The target is the bacterial ribonuclease VapC.

Target sequence: MSSYCPDVNVWIALTYRGHQHHLSANSWFATLDDETAYFCRLTQLGFLRLLTLSQVMHEDIQSQKQAWVTYDRLMESDNVAFLTEPDAAQLEFTLRRLSSSTLASSQQWPDAYLAAFANTSALTLVTFDRALSRSAPGTVLLLS

Starting binder sequence: MNEIFEILLKDDDPEIRRRAKELAALYERIAKGNPALRGKMAAEREKVESLAARAKKEDPGKSPEELLAELYAKQLGRIEKIVRRAAQ

Backbone model:
Amino acid sequence: MSSYCPDVNVWIALTYRGHQHHLSANSWFATLDDETAYFCRLTQLGFLRLLTLSQVMHEDIQSQKQAWVTYDRLMESDNVAFLTEPDAAQLEFTLRRLSSSTLASSQQWPDAYLAAFANTSALTLVTFDRALSRSAPGTVLLLS
Amino acid sequence: MNEIFEILLKDDDPEIRRRAKELAALYERIAKGNPALRGKMAAEREKVESLAARAKKEDPGKSPEELLAELYAKQLGRIEKIVRRAAQ
């Protein structure tokens, strides 16, 4: 059984009751026993950013201090931990393969990094994004 | 030797010591060529240390060594899955 690398939106859905996928994210998280869901630096920073963004949180917008409290509470779970890049050279090699389009796109960079991170860390990427689930190397868990 | 196994090999429970010995041997064979495995083991160690610090506040009479041993014993199933999955 693999451990997991949730994308930023899965982390938000897990913690924010107003998120359209809140129940789906929590249903998945409740199935974890000996598995770990890992933050990496990119998803940690993305999570903190979205908690402080009114377009995402609406009336429940958080200050930066509150966002760190929310993160710390999530990290109190036995099934949540933080993982650093285990092999930066291999990650960059994979990232370059996933981001070699001749078209300009500012939206692909975080997705490509996360897919590369999950792949080089031997983790299952968890996402609601069907396009990401198709393009990412390795194992993906698509939630709905 | 990885610190997780150093602690588990000293556990009072002989079954925990036996499992730790098997896992330590397997880890030693595969960890050098497997940065992902080493990273996940480091993350589990850091997680246990964080849990131990919190638990110390709730039971200040326990030594840090006792808290770490109890937490690693509870995490042994998770540690075993990480190591054995990497060996496949």

All structures and changes in binding described here were predicted by calculation, and none was measured.

## Design 1

With the starting binder as the template, Gly77→Glu and Arg78→Tyr in helix 4 were computed to be strongly unfavorable. Arg78 had packed against target Asp34 and hydrogen-bonded to its backbone, while Gly77 only grazed it. The variant could not be placed reliably, but removing a positive charge and adding a negative one beside an aspartate may have been costly.

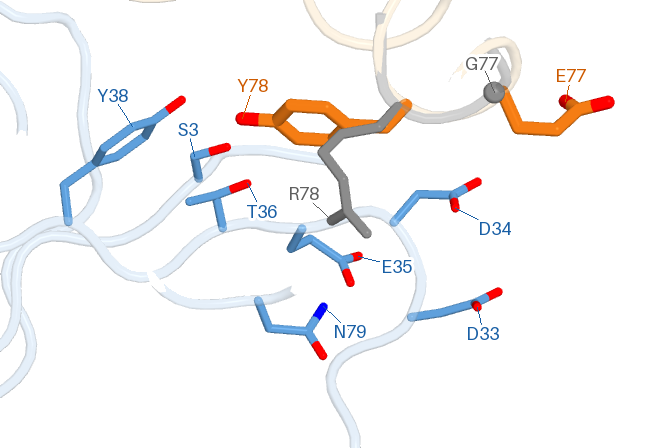
Gly77→Glu and Arg78→Tyr overlaid on the template's pose near target Asp34, with old side chains gray, new ones orange and target residues blue. In every panel, a dashed line is a polar contact in that particular model; some don't hold up in repeat predictions, and the text doesn't count them.

## Design 2

Ala43→Glu, Lys47→Arg and Arg54→Glu, all in binder helix 3, sharply decreased predicted affinity and left the binding mode uncertain. In the template, Ala43 rested on target Tyr38, Lys47 hydrogen-bonded to the target backbone at Met75, Ser77 and Val80, and Arg54 lay against target Glu76. A glutamate at 54 could have repelled Glu76.

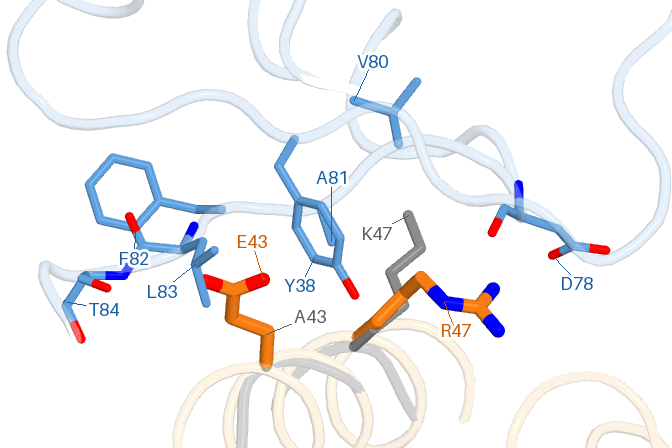
Ala43→Glu and Lys47→Arg on the template's pose, near target Tyr38 and Val80.

## Design 3

The calculation heavily disfavored Pro35→Lys, Lys40→Arg and Arg54→Ile. In helix 3, Pro35 had packed on target Pro86 and Asp87, and Lys40 had crossed target Tyr38 and Leu83 to hydrogen-bond with the backbone of Ser121 and Ala122. No dependable pose emerged, and the changes could not be judged separately.

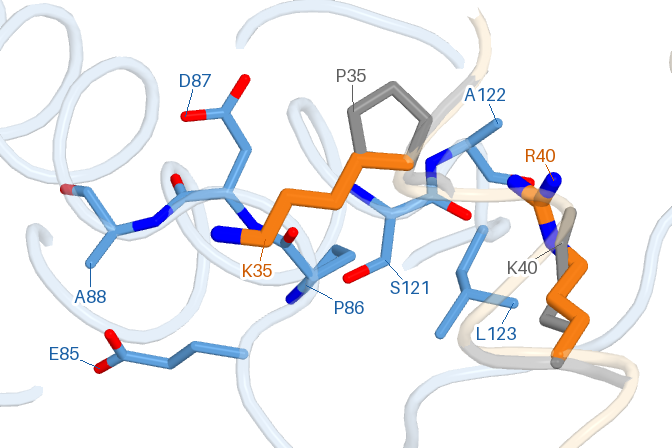
Pro35→Lys and Lys40→Arg on the template's pose, near target Pro86 and Ser121.

## Design 4

Lys47→Tyr with Arg78→Asn was predicted to destabilize the complex greatly, leaving its geometry unresolved. Both original residues had bonded to the target backbone. Lysine's ammonium group can serve several carbonyl oxygens at once, which tyrosine's hydroxyl cannot match, and asparagine lacks arginine's reach.

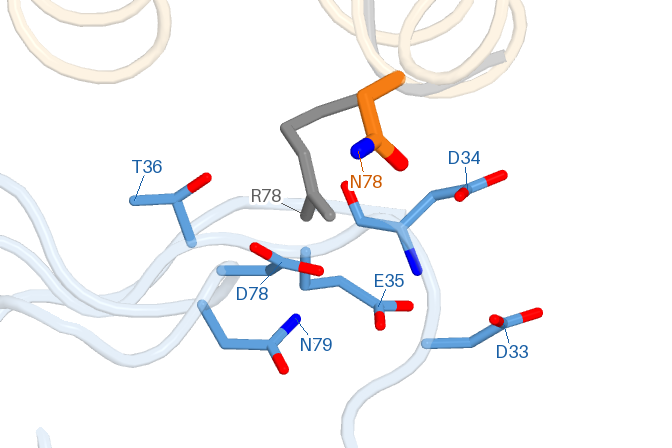
Arg78→Asn on the template's pose, near target Asp34.

## Design 5

Glu44→Leu, Lys47→Ala and Arg54→Leu made a design far inferior by the score, with no trustworthy pose. Glu44, in helix 3, had hydrogen-bonded to Thr36 and Tyr38 on a target strand. None of the new side chains can form hydrogen bonds, so this polar stretch of the target was probably left without partners.

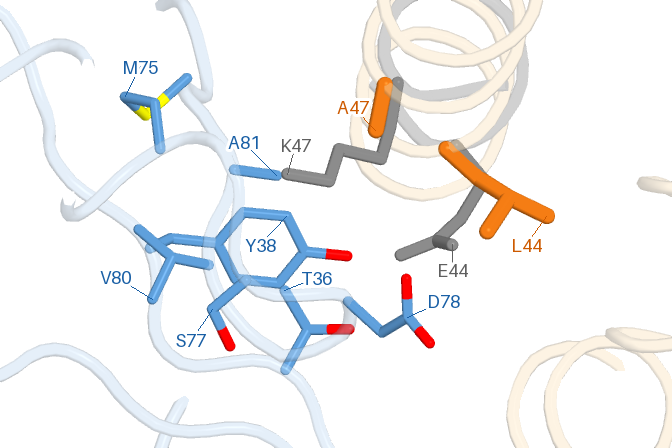
Glu44→Leu and Lys47→Ala on the template's pose, near target Thr36, Tyr38 and Met75.

## Design 6

Predicted affinity fell steeply with Lys40→Arg, Lys81→Leu and Arg85→Lys. In helix 4, Lys81 had lain against target Asp34, and Arg85 had brushed target Met1. Leucine may be a poor neighbor for that aspartate, although the model was too uncertain to show it.

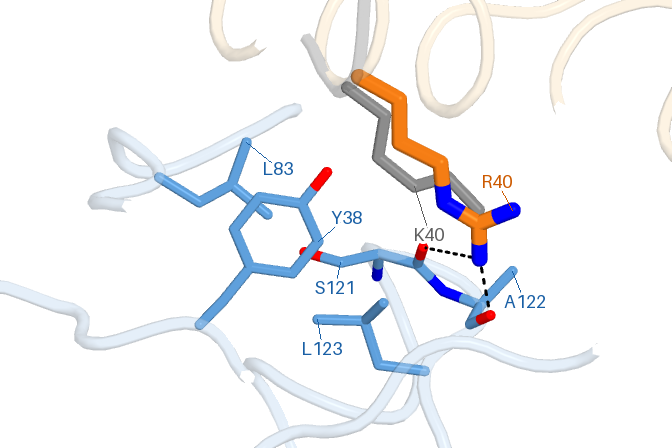
Lys40→Arg near target Tyr38, Leu83 and Ser121.

## Design 7

Ala36→Leu and Lys47→Arg were computed to be highly unfavorable, and the binder found no convincing placement. Ala36, in helix 3, had packed on target Ser121, where leucine might be crowded. Arginine preserved the charge at 47, but its broad, flat tip may not fit the target backbone as lysine did.

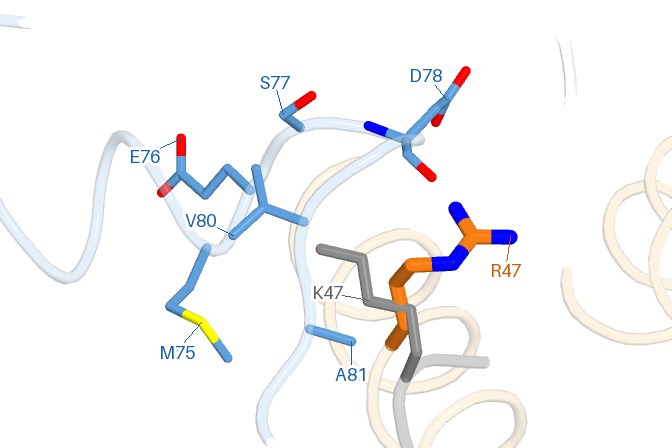
Lys47→Arg near target Met75, Ser77 and Val80.

## Design 8

Leu51→Ala, Lys81→Tyr and Arg85→His were strongly disfavored. Leu51, in helix 3, had only skimmed target Glu76 and Asp78, and the other positions lay by target Asp34 and Met1. These modest contacts did not explain why the pose became unreliable.

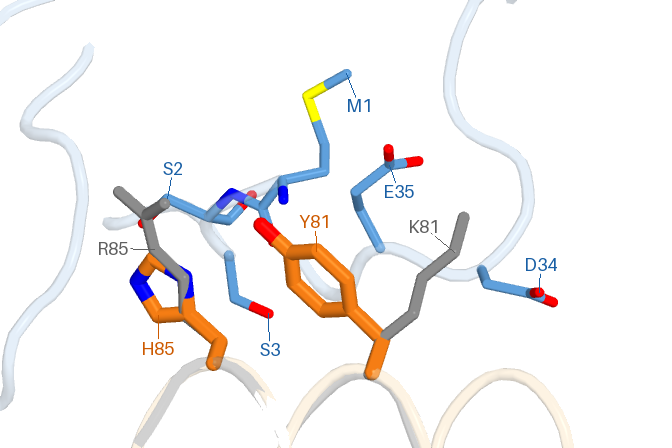
Lys81→Tyr and Arg85→His on the template's pose, near target Met1 and Asp34.

## Design 9

Combining Lys40→Arg with Lys47→Glu greatly decreased predicted affinity and gave no well-defined complex. Glutamate cannot donate the hydrogen bonds that Lys47 had made, and its charge would be expected to repel the target's backbone oxygens.

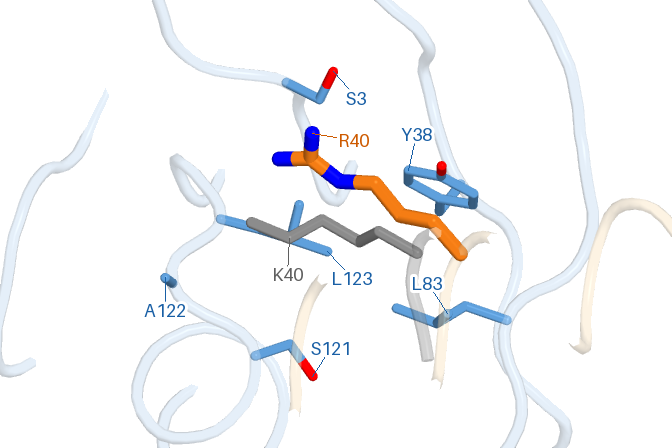
Lys40→Arg near target Tyr38, Ser121 and Ala122.

## Design 10

Ala36→Arg, Lys40→Leu and Arg54→Asn proved much inferior by the score. Arginine brought bulk to the close contact with target Ser121, leucine removed the bonding group at 40, and asparagine shortened the reach toward target Glu76. Without a credible pose, the responsible change could not be identified.

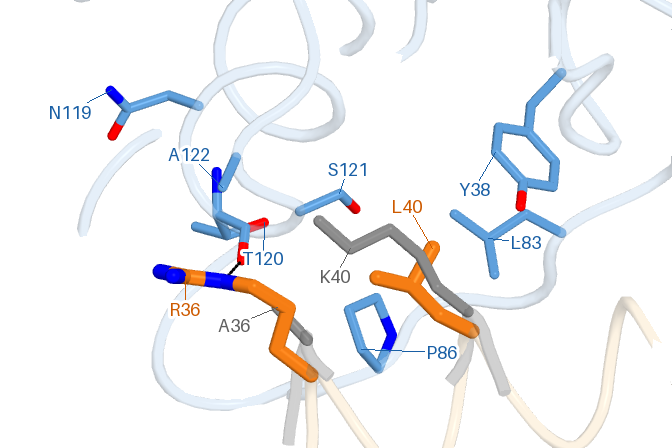
Ala36→Arg and Lys40→Leu near target Ser121, Tyr38 and Leu83.

## Design 11

Glu44→Pro, Leu51→Met and Lys81→Glu were predicted to destabilize the complex severely. The binder's position was uncertain, but proline could have distorted helix 3 while giving up the bonds to target Thr36 and Tyr38. Glu81 would also have faced a like charge in target Asp34.

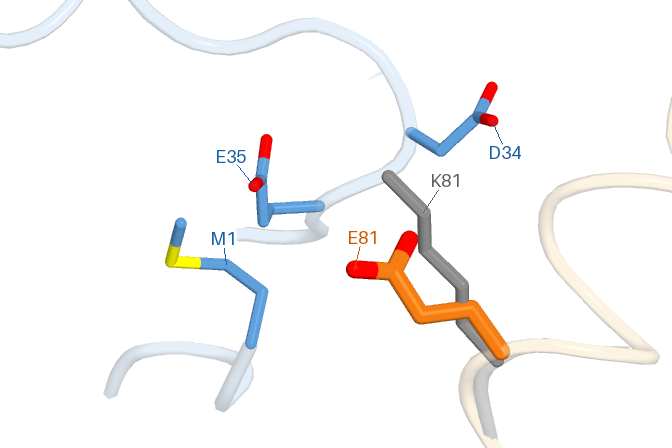
Lys81→Glu on the template's pose, near target Asp34 and Glu35.

## Design 12

The calculation disfavored Glu44→Arg, Lys47→Asn and Gln75→Phe by a wide margin and offered no firm pose. The charge at 44 was reversed, and an aromatic ring replaced the helix 4 glutamine that had grazed target Asp78. Asparagine may have been too short to reach the target backbone held by Lys47.

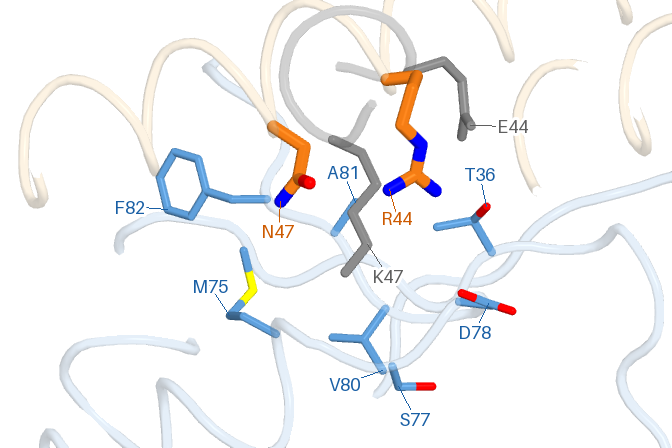
Glu44→Arg and Lys47→Asn near target Thr36, Ser77 and Val80.

## Design 13

Arg54→Tyr and Arg78→Leu caused a large decrease in predicted affinity, with no settled binding mode. The arginines had rested on target Glu76 and Asp34, respectively, so lost attraction to an acidic surface was a plausible cause. None of the designs so far had displaced the starting template.

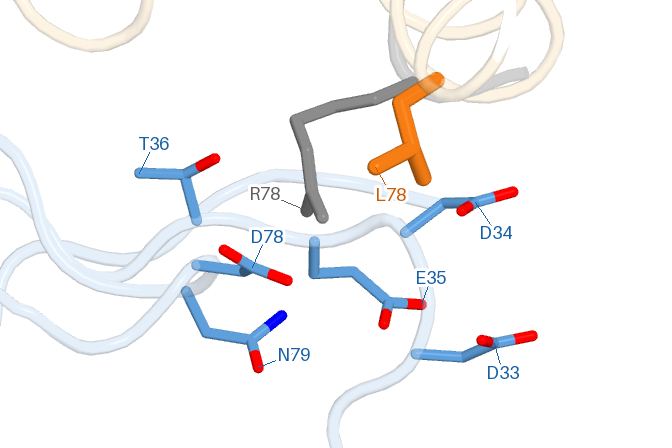
Arg78→Leu on the template's pose, near target Asp33 and Asp34.

## Design 14

Lys40→Leu with Ala43→Ser increased predicted affinity, and this design became the template. Leu40 kept the packing on target Tyr38 and Leu83, a nonpolar patch suited to it, but gave up the backbone bonds to Ser121 and Ala122. Where Ala43 had packed on Tyr38, Ser43 hydrogen-bonded to the backbone of target Phe82. Binder Glu44 lost its bond to target Thr36. Because Leu40 had also appeared in design 10, the setback there probably involved its companion changes.

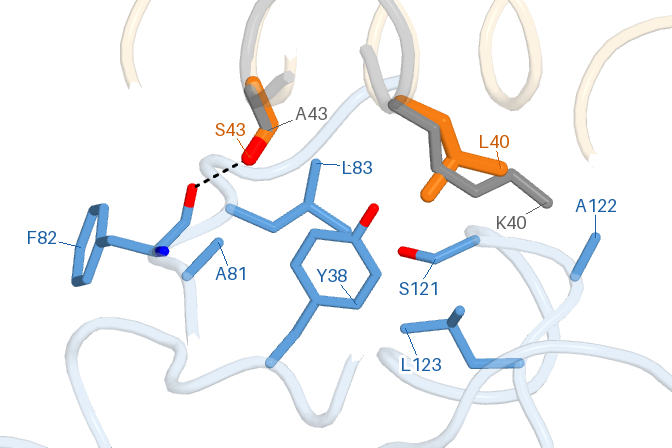
Lys40→Leu and Ala43→Ser near target Tyr38, Phe82 and Leu83.

## Design 15

Gly39→Ala and Glu44→Arg, both in helix 3, were computed to be favorable and were carried forward. Gly39 had scarcely reached target Leu83 and Pro86, whereas alanine, which also favors helices, packed its methyl group on Pro86. Arg44 bonded to target Thr36 in place of the glutamate's bond to Tyr38, and its charge may have suited the acidic surroundings. Binder Arg78 lost its backbone bond to target Asp34. Arg44 had also been present in design 12, suggesting that the changes at 47 or 75 had been the difficulty there.

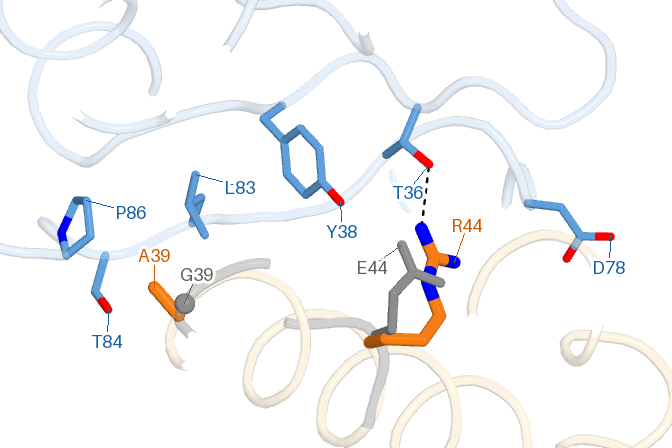
Gly39→Ala and Glu44→Arg near target Pro86, Thr36 and Tyr38.

## Design 16

Leu51→Lys, Leu76→Ile and Lys81→His were predicted to stabilize the complex, giving a new template. Where leucine had made only glancing contact, Lys51 formed a salt bridge with target Asp78 and a hydrogen bond to the backbone of Glu76. Position 76, in binder helix 4, had no lasting target contact before or after.

His81 gave up the salt bridge that lysine had made with target Asp34 in the preceding template. It packed on target Met1, Asp34 and Glu35, and hydrogen-bonded to Ser3 and the Met1 backbone. Target Asp78 also gained a backbone bond from binder Arg44, a hydrogen bond from Gln75 and a salt bridge from Arg78. This network may explain the gain, though no single change could be credited.

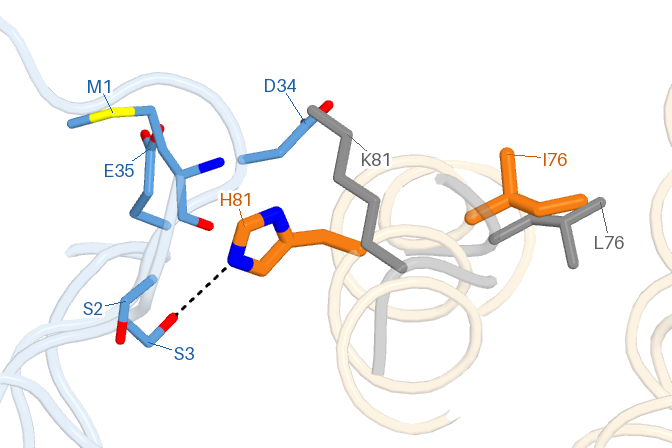
Leu76→Ile and Lys81→His, with target Met1, Ser3, Asp34 and Glu35.

## Design 17

Ser43→Ala with His81→Arg decreased predicted affinity, so the template was kept. Ala43 could not maintain the bond to the backbone of target Phe82 and only brushed that strand. Arg81 retained the bond to the target Met1 backbone and gained a salt bridge with Glu35, but lost the Ser3 bond and the packing on Met1. Binder Lys51 also lost its backbone bond to target Glu76. The new salt bridge apparently did not repay these losses.

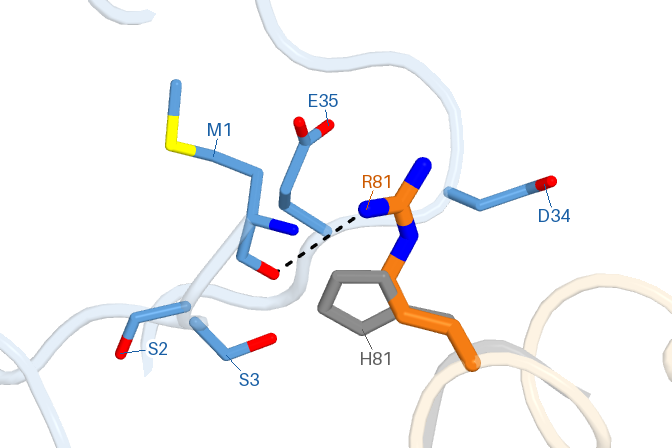
His81→Arg near target Met1, Ser3 and Glu35.

## What the predictions favor

Design 16 was the best overall, far superior to the start by the score and with a confidently modelled interface. It carried Gly39→Ala, Lys40→Leu, Ala43→Ser, Glu44→Arg, Leu51→Lys, Leu76→Ile and Lys81→His.

Final binder sequence: MNEIFEILLKDDDPEIRRRAKELAALYERIAKGNPALRALMASRREKVESKAARAKKEDPGKSPEELLAELYAKQIGRIEHIVRRAAQ

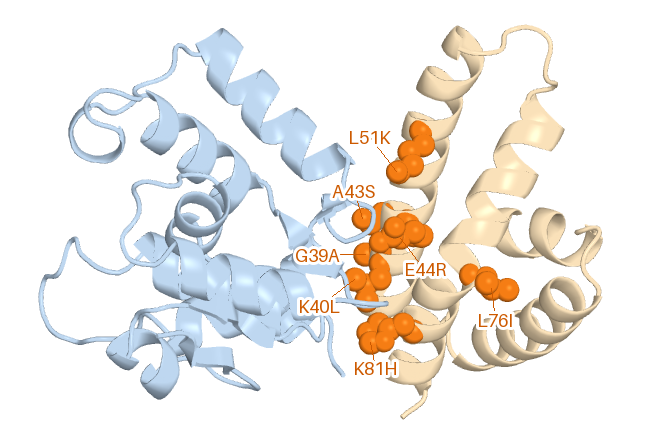
The final complex, with the target pale blue, the binder pale orange and the side chains that differ from the start as orange spheres.

The predictions favored compact or nonpolar side chains early in binder helix 3: Pro35 and Ala39 against target Pro86, Ala36 against Ser121, and Leu40 on Tyr38 and Leu83. A small hydrogen-bonding residue, Ser43, suited the target backbone at Phe82.

Farther along, they favored long, positive side chains. Binder Arg44 reached target Thr36 and Asp78, Lys47 held the backbone of Met75, Ser77 and Val80, Lys51 paired with Asp78, and Arg54 paired with Glu76. From helix 4, Gln75 and Arg78 converged on target Asp78, while His81 fitted between the target's N-terminus and its Asp34–Glu35 loop.

Every design that replaced binder Lys47, Arg54 or Arg78 was strongly disfavored, as was every design with arginine at 40, a larger residue at 36, a new glutamate or a proline within helix 3. These changes always came in combination, so their individual costs remained uncertain. The calculations argued for avoiding them, and above all for keeping positive charge opposite the target's acidic residues.